# Substitutions in a nanobody against a Bacteroidales HD domain-containing protein

The target is an HD domain-containing protein from Bacteroidales, and the binder is a nanobody, numbered sequentially along the chain shown.

Target sequence: MVDESLKNYIETSIFPLYDDLDVAHQRDHVEMVIKLSLSIAENLNVNMDMVYATAAYHDTGLVKENKNHNITSGNIVREDMWLRDWFTEQQIETIAQAVEDHYMASGNEPRNIYGKIIAKANPMVNCHDRVLCGL

Starting nanobody: QVQLVESGGGLVQAGGSLRLSCAASGFDDSGRRIRWYRQAPGKEREWVAAIAVKFGRIYYADSVKGRFTISRDNAKNTVYLQMNSLKPEDTAVYYCNVSRNGENPPDPQYWGQGTQVTVSA

Co-folded model of the target and the binder:
């Protein structure tokens, strides 16, 4: 179960970042990635707050740039001092790495389980185009 | 061993006030949140408020914003819930909870025994 104060912070402070983008439905995309990530995580023995935060932050870098947005998203996690209300520094780095690894090119494996979860969930959200989901 | 003891519950008329206390022992301050939950008969337990111990930041459920105030007295290792403008809908058993950050799953959670709050019309 995800901590309610963490959800409150992210919904009020992070989700609005997605509303400012000139990308229709980016908040909806992130919300669906969260839902699928939590569903995948139910069958794993993992920290549900970390699953939620990884999914919620995974595209935040788009507010700054499209190129390398995964890297920028990871740095947004590292620099967010409010996240220390719920996470240790080791957990912050784990989330940041998972966020960086979510955009899998060239067959690289995510470094941790949280990256593997988001890398699985993210393509499934785009199932309107079955060509993208079938892979 | 973490122990949490709630007190301050009771019977109060609608519009009245109560102050709940949560005395905490057996843990350090690092990386934890102290939270209030409540459970009315026949309903699921619901979150009410939280205070992050390290930075002192405070979070409220929408249903209690503006009426309830969480605070902490570090010298007494005690967290308070000041409840003003009470309504019959606030009738519940109120629980104190601590969730420790940083441990891989499941994160340890510690619960008190609860204190009854009854708000009469």
């Amino acid at each position: 179960m995800v901590d309610e104060s963490l959800k409150n912070y992210i919904e009020t402070s992070i989700f609005p970042l997605y509303d400012d983008l000139d990308v229709a439905h980016q908040r909806d995309h992130v919300e669906m990635v969260i839902k699928l990530s939590l569903s995948i995580a139910e069958n794993l023995n993992v920290n549900m707050d970390m699953v939620y935060a990884t999914a919620a932050y995974h595209d935040t870098g788009l507010v700054k740039e499209n190129k390398n947005h995964n890297i920028t998203s990871g740095n947004i996690v590292r620099e967010d001092m409010w996240l220390r209300d719920w996470f240790t520094e080791q957990q912050i780095e784990t989330i940041a790495q998972a966020v960086e690894d979510h955009y899998m090119a060239s067959g690289n494996e995510p470094r941790n389980i949280y990256g593997k979860i988001i890398a699985k969930a993210n393509p499934m959200v785009n199932c309107h185009d079955r060509v993208l989901c079938g892979l | 061993q973490v122990q949490l003891v709630e007190s301050g519950g009771g019977l109060v008329q609608a519009g009245g006030s109560l102050r709940l206390s949560c005395a905490a022992s057996g843990f350090d301050d690092s990386g934890r949140r102290i939270r209030w939950y409540r459970q009315a008969p026949g309903k699921e337990r619901e979150w009410v408020a939280a205070i992050a111990v390290k930075f002192g930041r405070i979070y409220y459920a929408d249903s209690v914003k503006g009426r309830f105030t969480i605070s902490r007295d570090n010298a007494k290792n005690t967290v308070y819930l000041q409840m003003n403008s009470l309504k019959p809908e606030d009738t519940a058993v109120y629980y104190c909870n601590v969730s420790r950050n940083g441990e891989n799953p499941p994160d340890p959670q510690y619960w008190g025994q609860g204190t009854q709050v009854t708000v009469s019309a």

Every structure and binding outcome below was computed from predicted interfaces; none has been measured.

## 1. R33K/G102I

With R33K/G102I, the association of this binder with the target was predicted to deteriorate sharply, so the starting design remained the best design so far. In CDR1, R33 had formed a salt bridge with target D3, lain against D3 and W86, and hydrogen-bonded to the backbone of D85. In CDR3, the backbone of G102 had hydrogen-bonded to target Q91. The model could not place this candidate reliably, so its new contacts can't be read. Lysine keeps the positive charge but has fewer hydrogen-bonding groups than arginine, which may have contributed.

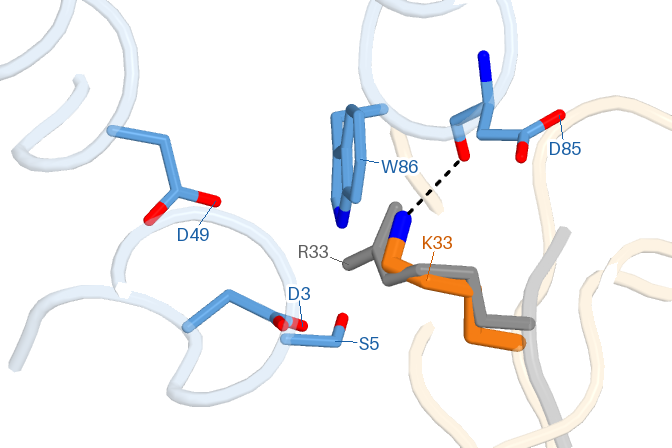
Close-up of R33K, with the old side chain in gray, the new one in orange and target residues, including D3, D85 and W86, in blue. Only one of the repeated predictions is pictured each time, with dashes for its possible hydrogen bonds; the description keeps to bonds found in a majority of the models.

## 2. R35V/N104L

The R35V/N104L substitutions were predicted to reduce affinity for the target by a wide margin, and neither was carried forward. R35, also in CDR1, had formed a salt bridge with target D3, while N104 in CDR3 had no steady partner on the target. No dependable binding pose came out for the candidate. Valine is uncharged and cannot pair with D3, a likely part of the loss, though N104L changed at the same time.

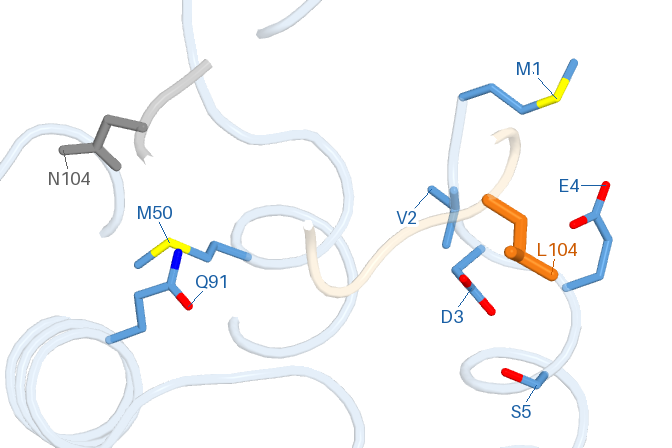
Close-up of N104L, laid onto the earlier design's pose, with target residues including D3, E4, M50 and Q91.

## 3. F55W/R57Y

When F55W/R57Y was introduced into the binder, binding to the target was predicted to weaken greatly; the best design so far was unchanged. Both positions are in CDR2. F55 had made only light contact with target M81, R84 and D85, whereas R57 had rested on W82 and formed a salt bridge with D85. The candidate's placement was too uncertain to show what replaced them. Tyrosine cannot form that salt bridge, which may have mattered, but the pair doesn't separate the two effects.

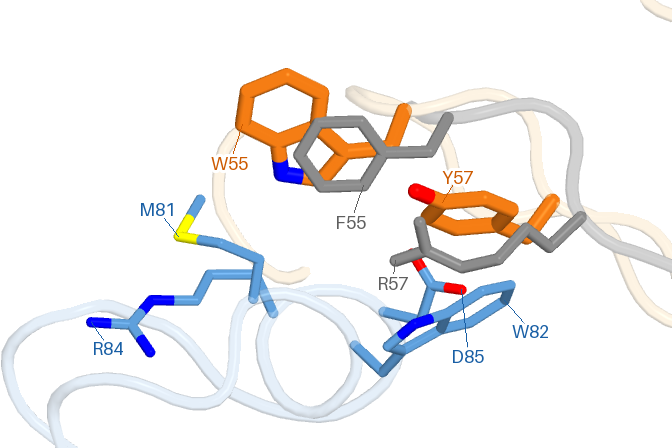
Close-up of F55W and R57Y, with target residues M81, W82, R84 and D85.

## 4. F55Y/P106L

Under F55Y/P106L, the interface with the target was predicted to become much weaker, and the best design so far stood. F55 had only brushed M81, R84 and D85 on the target, and P106 in CDR3 had only grazed N45. The model gave no trustworthy arrangement for the new side chains. With such light contacts beforehand, the interface does not explain so large a drop.

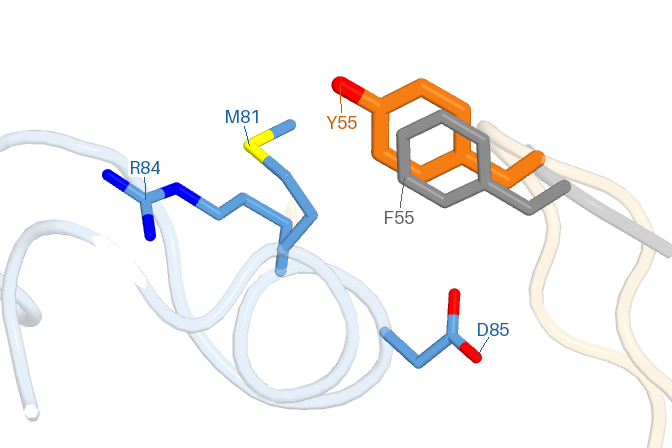
Close-up of F55Y, with target residues M81, R84 and D85.

## 5. R35P/F55L

With R35P/F55L, the association of this binder with the target again seemed, by prediction, to deteriorate severely, and both substitutions were dropped. R35 had held its salt bridge with target D3; F55 had touched M81, R84 and D85 lightly. The modelled candidate had no well-defined seat on the target. Proline, like valine at this position, has no charge to offer D3, a plausible contributor to the loss.

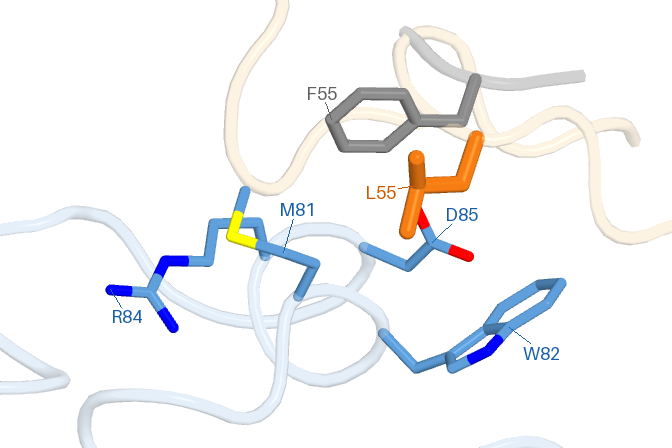
Close-up of F55L, with target residues M81, W82, R84 and D85.

## 6. R33K/R35L

The R33K/R35L substitutions were predicted to reduce affinity for the target heavily, leaving the best design so far in place. Both arginines had formed salt bridges with target D3, and R33 had also reached W86 and the backbone of D85. The computed pose was too unsure to say what survived. Leucine removes one of the two positive charges facing D3, which probably hurt, although lysine changed the neighboring position too.

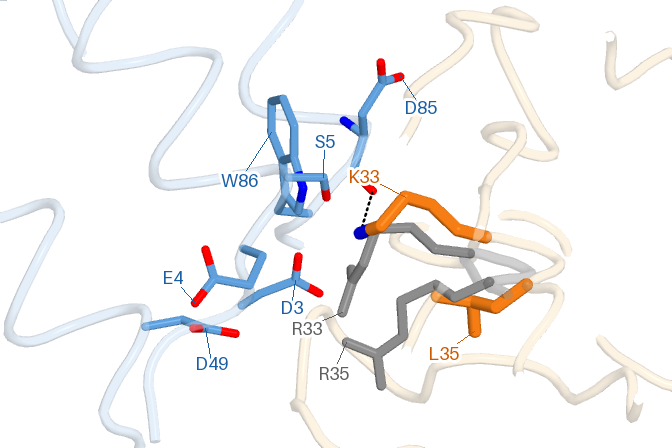
Close-up of R33K and R35L, with target residues including D3, E4, D85 and W86.

## 7. F55V/G102S

When F55V/G102S was introduced into the binder, binding to the target was predicted to weaken substantially, so neither substitution was kept. F55 had made glancing contact with M81, R84 and D85, and the backbone of G102 had hydrogen-bonded to target Q91. The model did not commit to one placement of this candidate. Valine is smaller than phenylalanine and not aromatic, but the earlier contacts are too slight to explain the result.

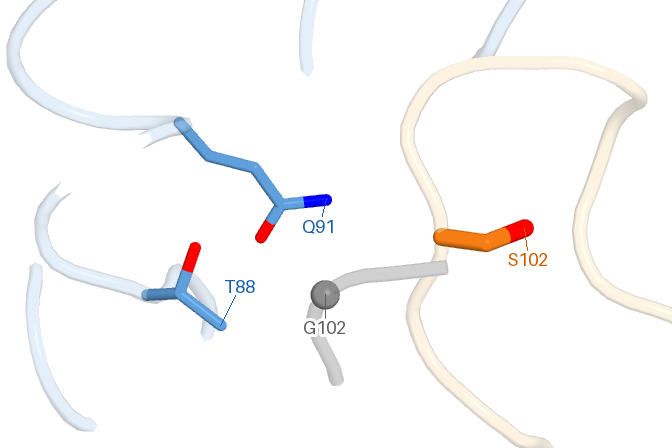
Close-up of G102S, with target residues T88 and Q91.

## 8. P105L/D107Y

Under P105L/D107Y, the interface with the target was predicted to become far weaker, and the best design so far was still the starting one. These CDR3 positions face a target loop: P105 had lain against N45, V46 and N47, while D107 had hydrogen-bonded to N47 with its negative charge close to that of D49. No convincing pose emerged. Tyrosine is much larger than aspartate and may have fitted poorly here, but P105L could equally have contributed.

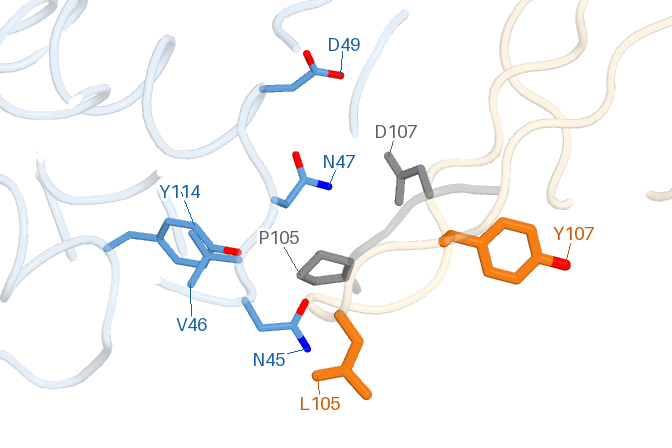
Close-up of P105L and D107Y, with target residues including N45, V46, N47 and D49.

## 9. G102V/D107N

With G102V/D107N, the association of this binder with the target seemed, by prediction, to improve, and the candidate became the best design so far, carrying both substitutions forward. V102 kept the backbone hydrogen bond to target Q91, and N107 kept the hydrogen bond to N47. F55 also came to rest on W82. Asparagine has no negative charge to set against D49, which may have helped, but the pair was never split.

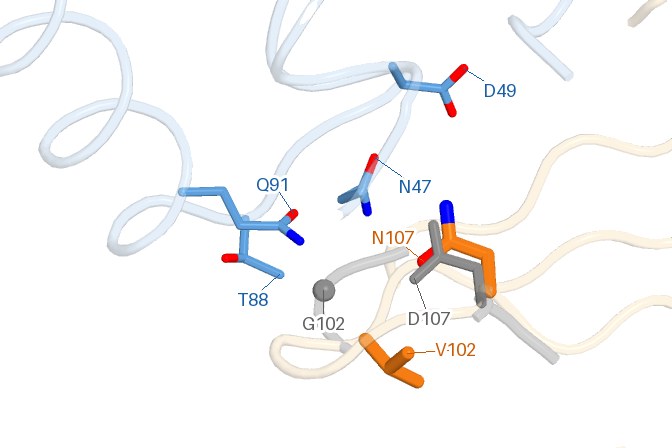
Close-up of D107N and G102V, with target residues N47, D49, T88 and Q91.

## 10. R33K/E103P

The R33K/E103P substitutions were predicted to reduce affinity for the target drastically, so the best design so far kept R33 and E103. K33 still hydrogen-bonded to the backbone of D85 and lay against S5, D85 and W86, but the salt bridge with D3 was gone. In CDR3, E103 had hydrogen-bonded to T88 and sat against Q90; P103 had no steady partner. R57 gained a salt bridge with D85, while F55 lost M81 and W82. Proline's side chain cannot hydrogen-bond, which may explain part of the drop.

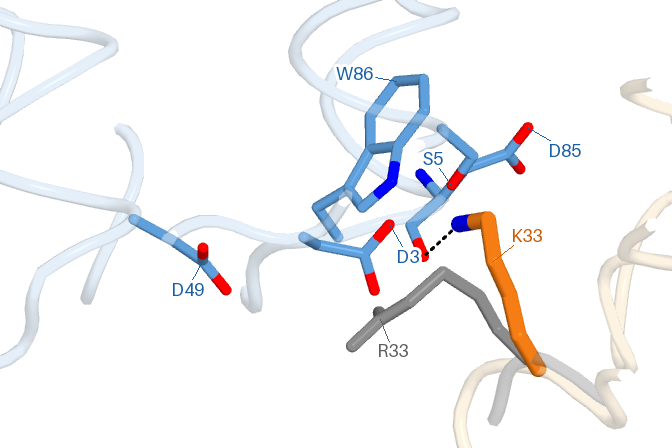
Close-up of R33K, with target residues including D3, S5, D85 and W86.

## 11. R33E/Y59F

When R33E/Y59F was introduced into the binder, binding to the target was predicted to weaken dramatically, and neither substitution was adopted. R33 had its salt bridge with D3 and its hydrogen bond to the backbone of D85. Y59, in CDR2, had lain against S5, Y9 and W86 and hydrogen-bonded to D85. The candidate's pose was not reliable enough to interpret. Glutamate puts a negative charge where D3 had a positive partner, so repulsion is a likely factor.

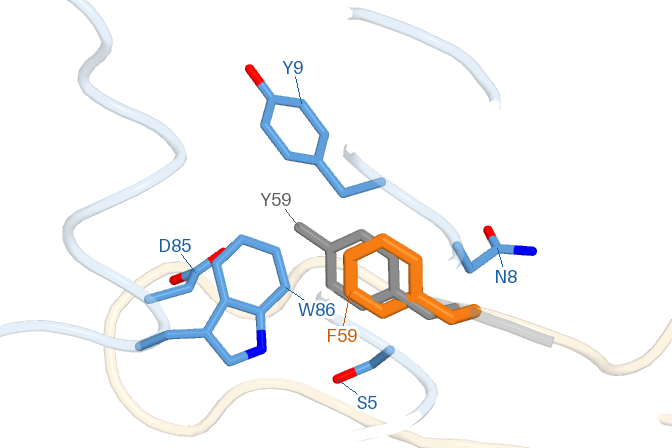
Close-up of Y59F, with target residues including S5, Y9, D85 and W86.

## 12. R57S/N101L

Under R57S/N101L, the interface with the target was predicted to become very much weaker, and the best design so far was retained. R57 had been resting on W82. N101, in CDR3, had lain against W86 and hydrogen-bonded to its backbone. The model left the candidate without a firm position. Leucine's side chain cannot make that hydrogen bond, which may have counted against it, though R57S came with it.

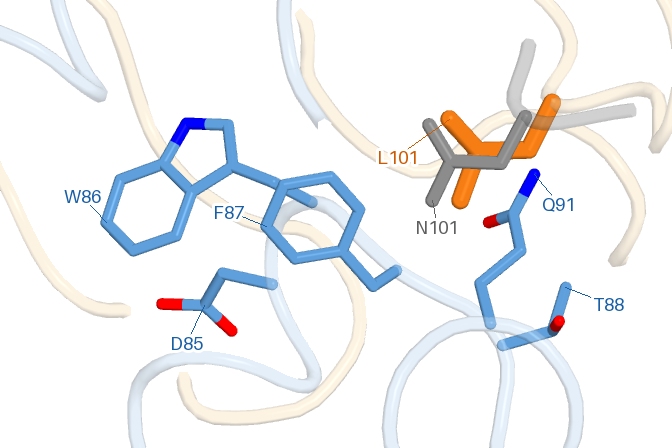
Close-up of N101L, with target residues including D85, W86, F87 and Q91.

## 13. F55Y/Y59N

With F55Y/Y59N, the association of this binder with the target seemed, by prediction, to deteriorate badly, so F55 and Y59 stayed. Y55 actually added contacts with R84 and D85 to those with M81 and W82. N59 touched S5 and hydrogen-bonded to N8, but lost Y9, W86 and the hydrogen bond to D85. R33 swapped its D3 and D85 interactions for a hydrogen bond to S5. Asparagine is smaller than tyrosine and lacks its aromatic ring, a plausible reason for the lost contacts with Y9 and W86.

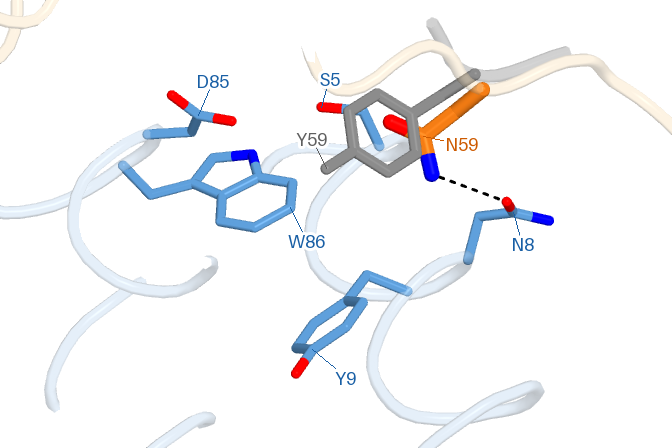
Close-up of Y59N, with target residues including S5, N8, D85 and W86.

## 14. E103D/P105G

The E103D/P105G substitutions were predicted to enhance affinity for the target, and this candidate became the best design so far, adding both to G102V/D107N. Locally, contacts thinned: D103 only skimmed T88, Q90 and Q91, and G105 did the same with N45, V46 and N47. Elsewhere, R57 gained a salt bridge with D85, Y59 reached W82, and F55 moved from M81 and W82 to R84. The R57 salt bridge may have helped, but the contacts don't show which substitution mattered.

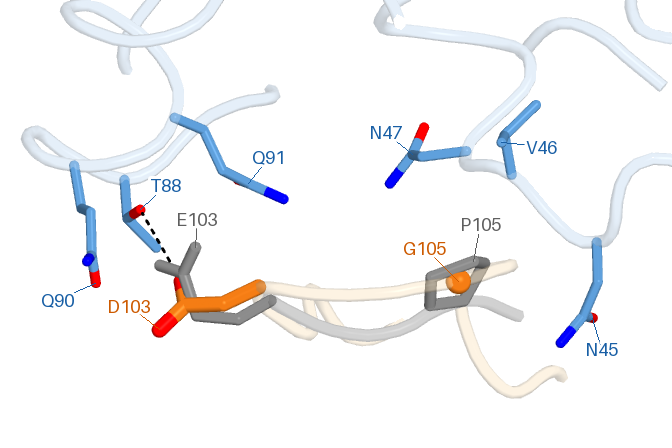
Close-up of P105G and E103D, with target residues including N45, N47, T88 and Q90.

## 15. N101H/G105M

When N101H/G105M was introduced into the binder, binding to the target was predicted to weaken very strongly, and the best design so far kept N101 and G105. H101 still hydrogen-bonded to the backbone of W86 and also lay against it. M105 gained a backbone hydrogen bond to N47, and D103 settled on Q90, but V102 lost its backbone hydrogen bond to Q91. That loss may have contributed, yet the contacts as a whole don't account for the size of the drop.

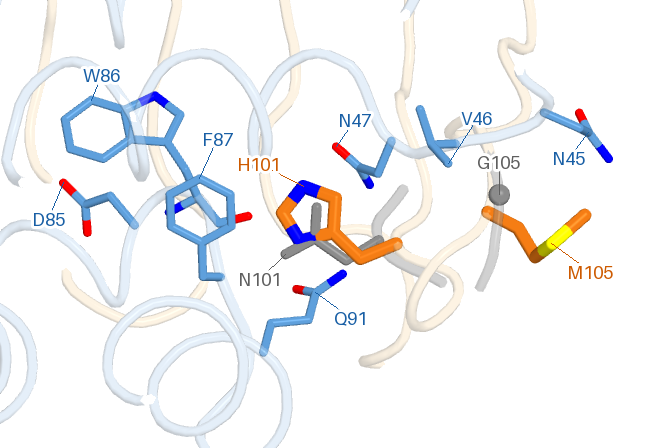
Close-up of N101H and G105M, with target residues including N45, N47, W86 and Q91.

## 16. R57N/V102Y

Under R57N/V102Y, the interface with the target was predicted to become neither stronger nor weaker, and the best design so far was left as it was. R57 had lain against W82 and D85 and formed a salt bridge with D85. N57 kept both neighbors and hydrogen-bonded to D85 instead. Y102 kept the backbone hydrogen bond to Q91. Asparagine is uncharged but polar, so its hydrogen bond may have partly made up for the salt bridge.

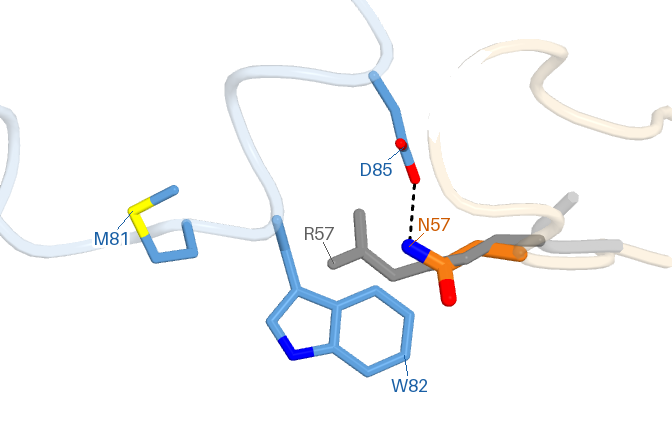
Close-up of R57N, with target residues M81, W82 and D85.

## The final design

The overall best was the candidate from trial 14, which carried G102V, E103D, P105G and D107N and was predicted to bind far better than the starting nanobody.

Final nanobody: QVQLVESGGGLVQAGGSLRLSCAASGFDDSGRRIRWYRQAPGKEREWVAAIAVKFGRIYYADSVKGRFTISRDNAKNTVYLQMNSLKPEDTAVYYCNVSRNVDNGPNPQYWGQGTQVTVSA

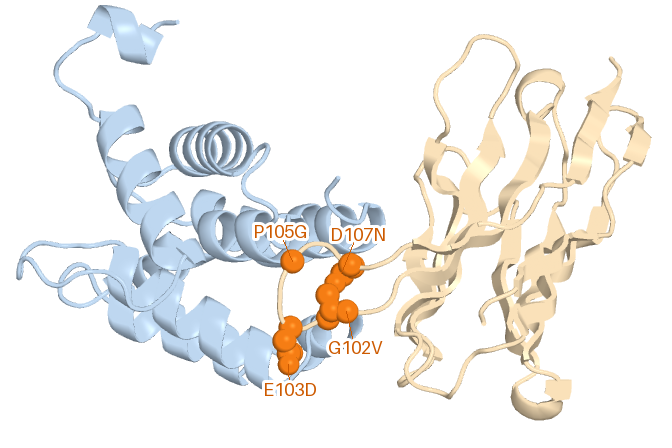
The whole final complex, with the target in pale blue, the binder in pale orange and the side chains that differ from the start as orange spheres.

## What this target wants from a binder

The predictions favor arginine at 33 and 35, where both side chains face the acidic D3. Lysine or glutamate at 33, and valine, proline or leucine at 35, all appeared in much weaker candidates, though always alongside another change.

In CDR2, they favor keeping Y59, whose aromatic ring and hydroxyl suit S5, W82, W86 and D85. Position 57 wants a polar side chain that can engage both W82 and D85: arginine did so, and asparagine held up, while tyrosine and serine came with large losses. F55 is best left alone, since every replacement tried coincided with a large loss, for reasons the contacts don't make clear.

In CDR3, N101 is worth keeping for its hydrogen bond to the backbone of W86. Position 102 meets Q91 through its backbone, and valine or tyrosine there was compatible with good predicted binding. At 103, aspartate was tolerated and proline was not favored. Near N45, V46 and N47, glycine at 105 looked better than leucine or methionine, and asparagine at 107 avoids placing a negative charge beside D49. Since these substitutions were tested in pairs, each remains a lead to test singly.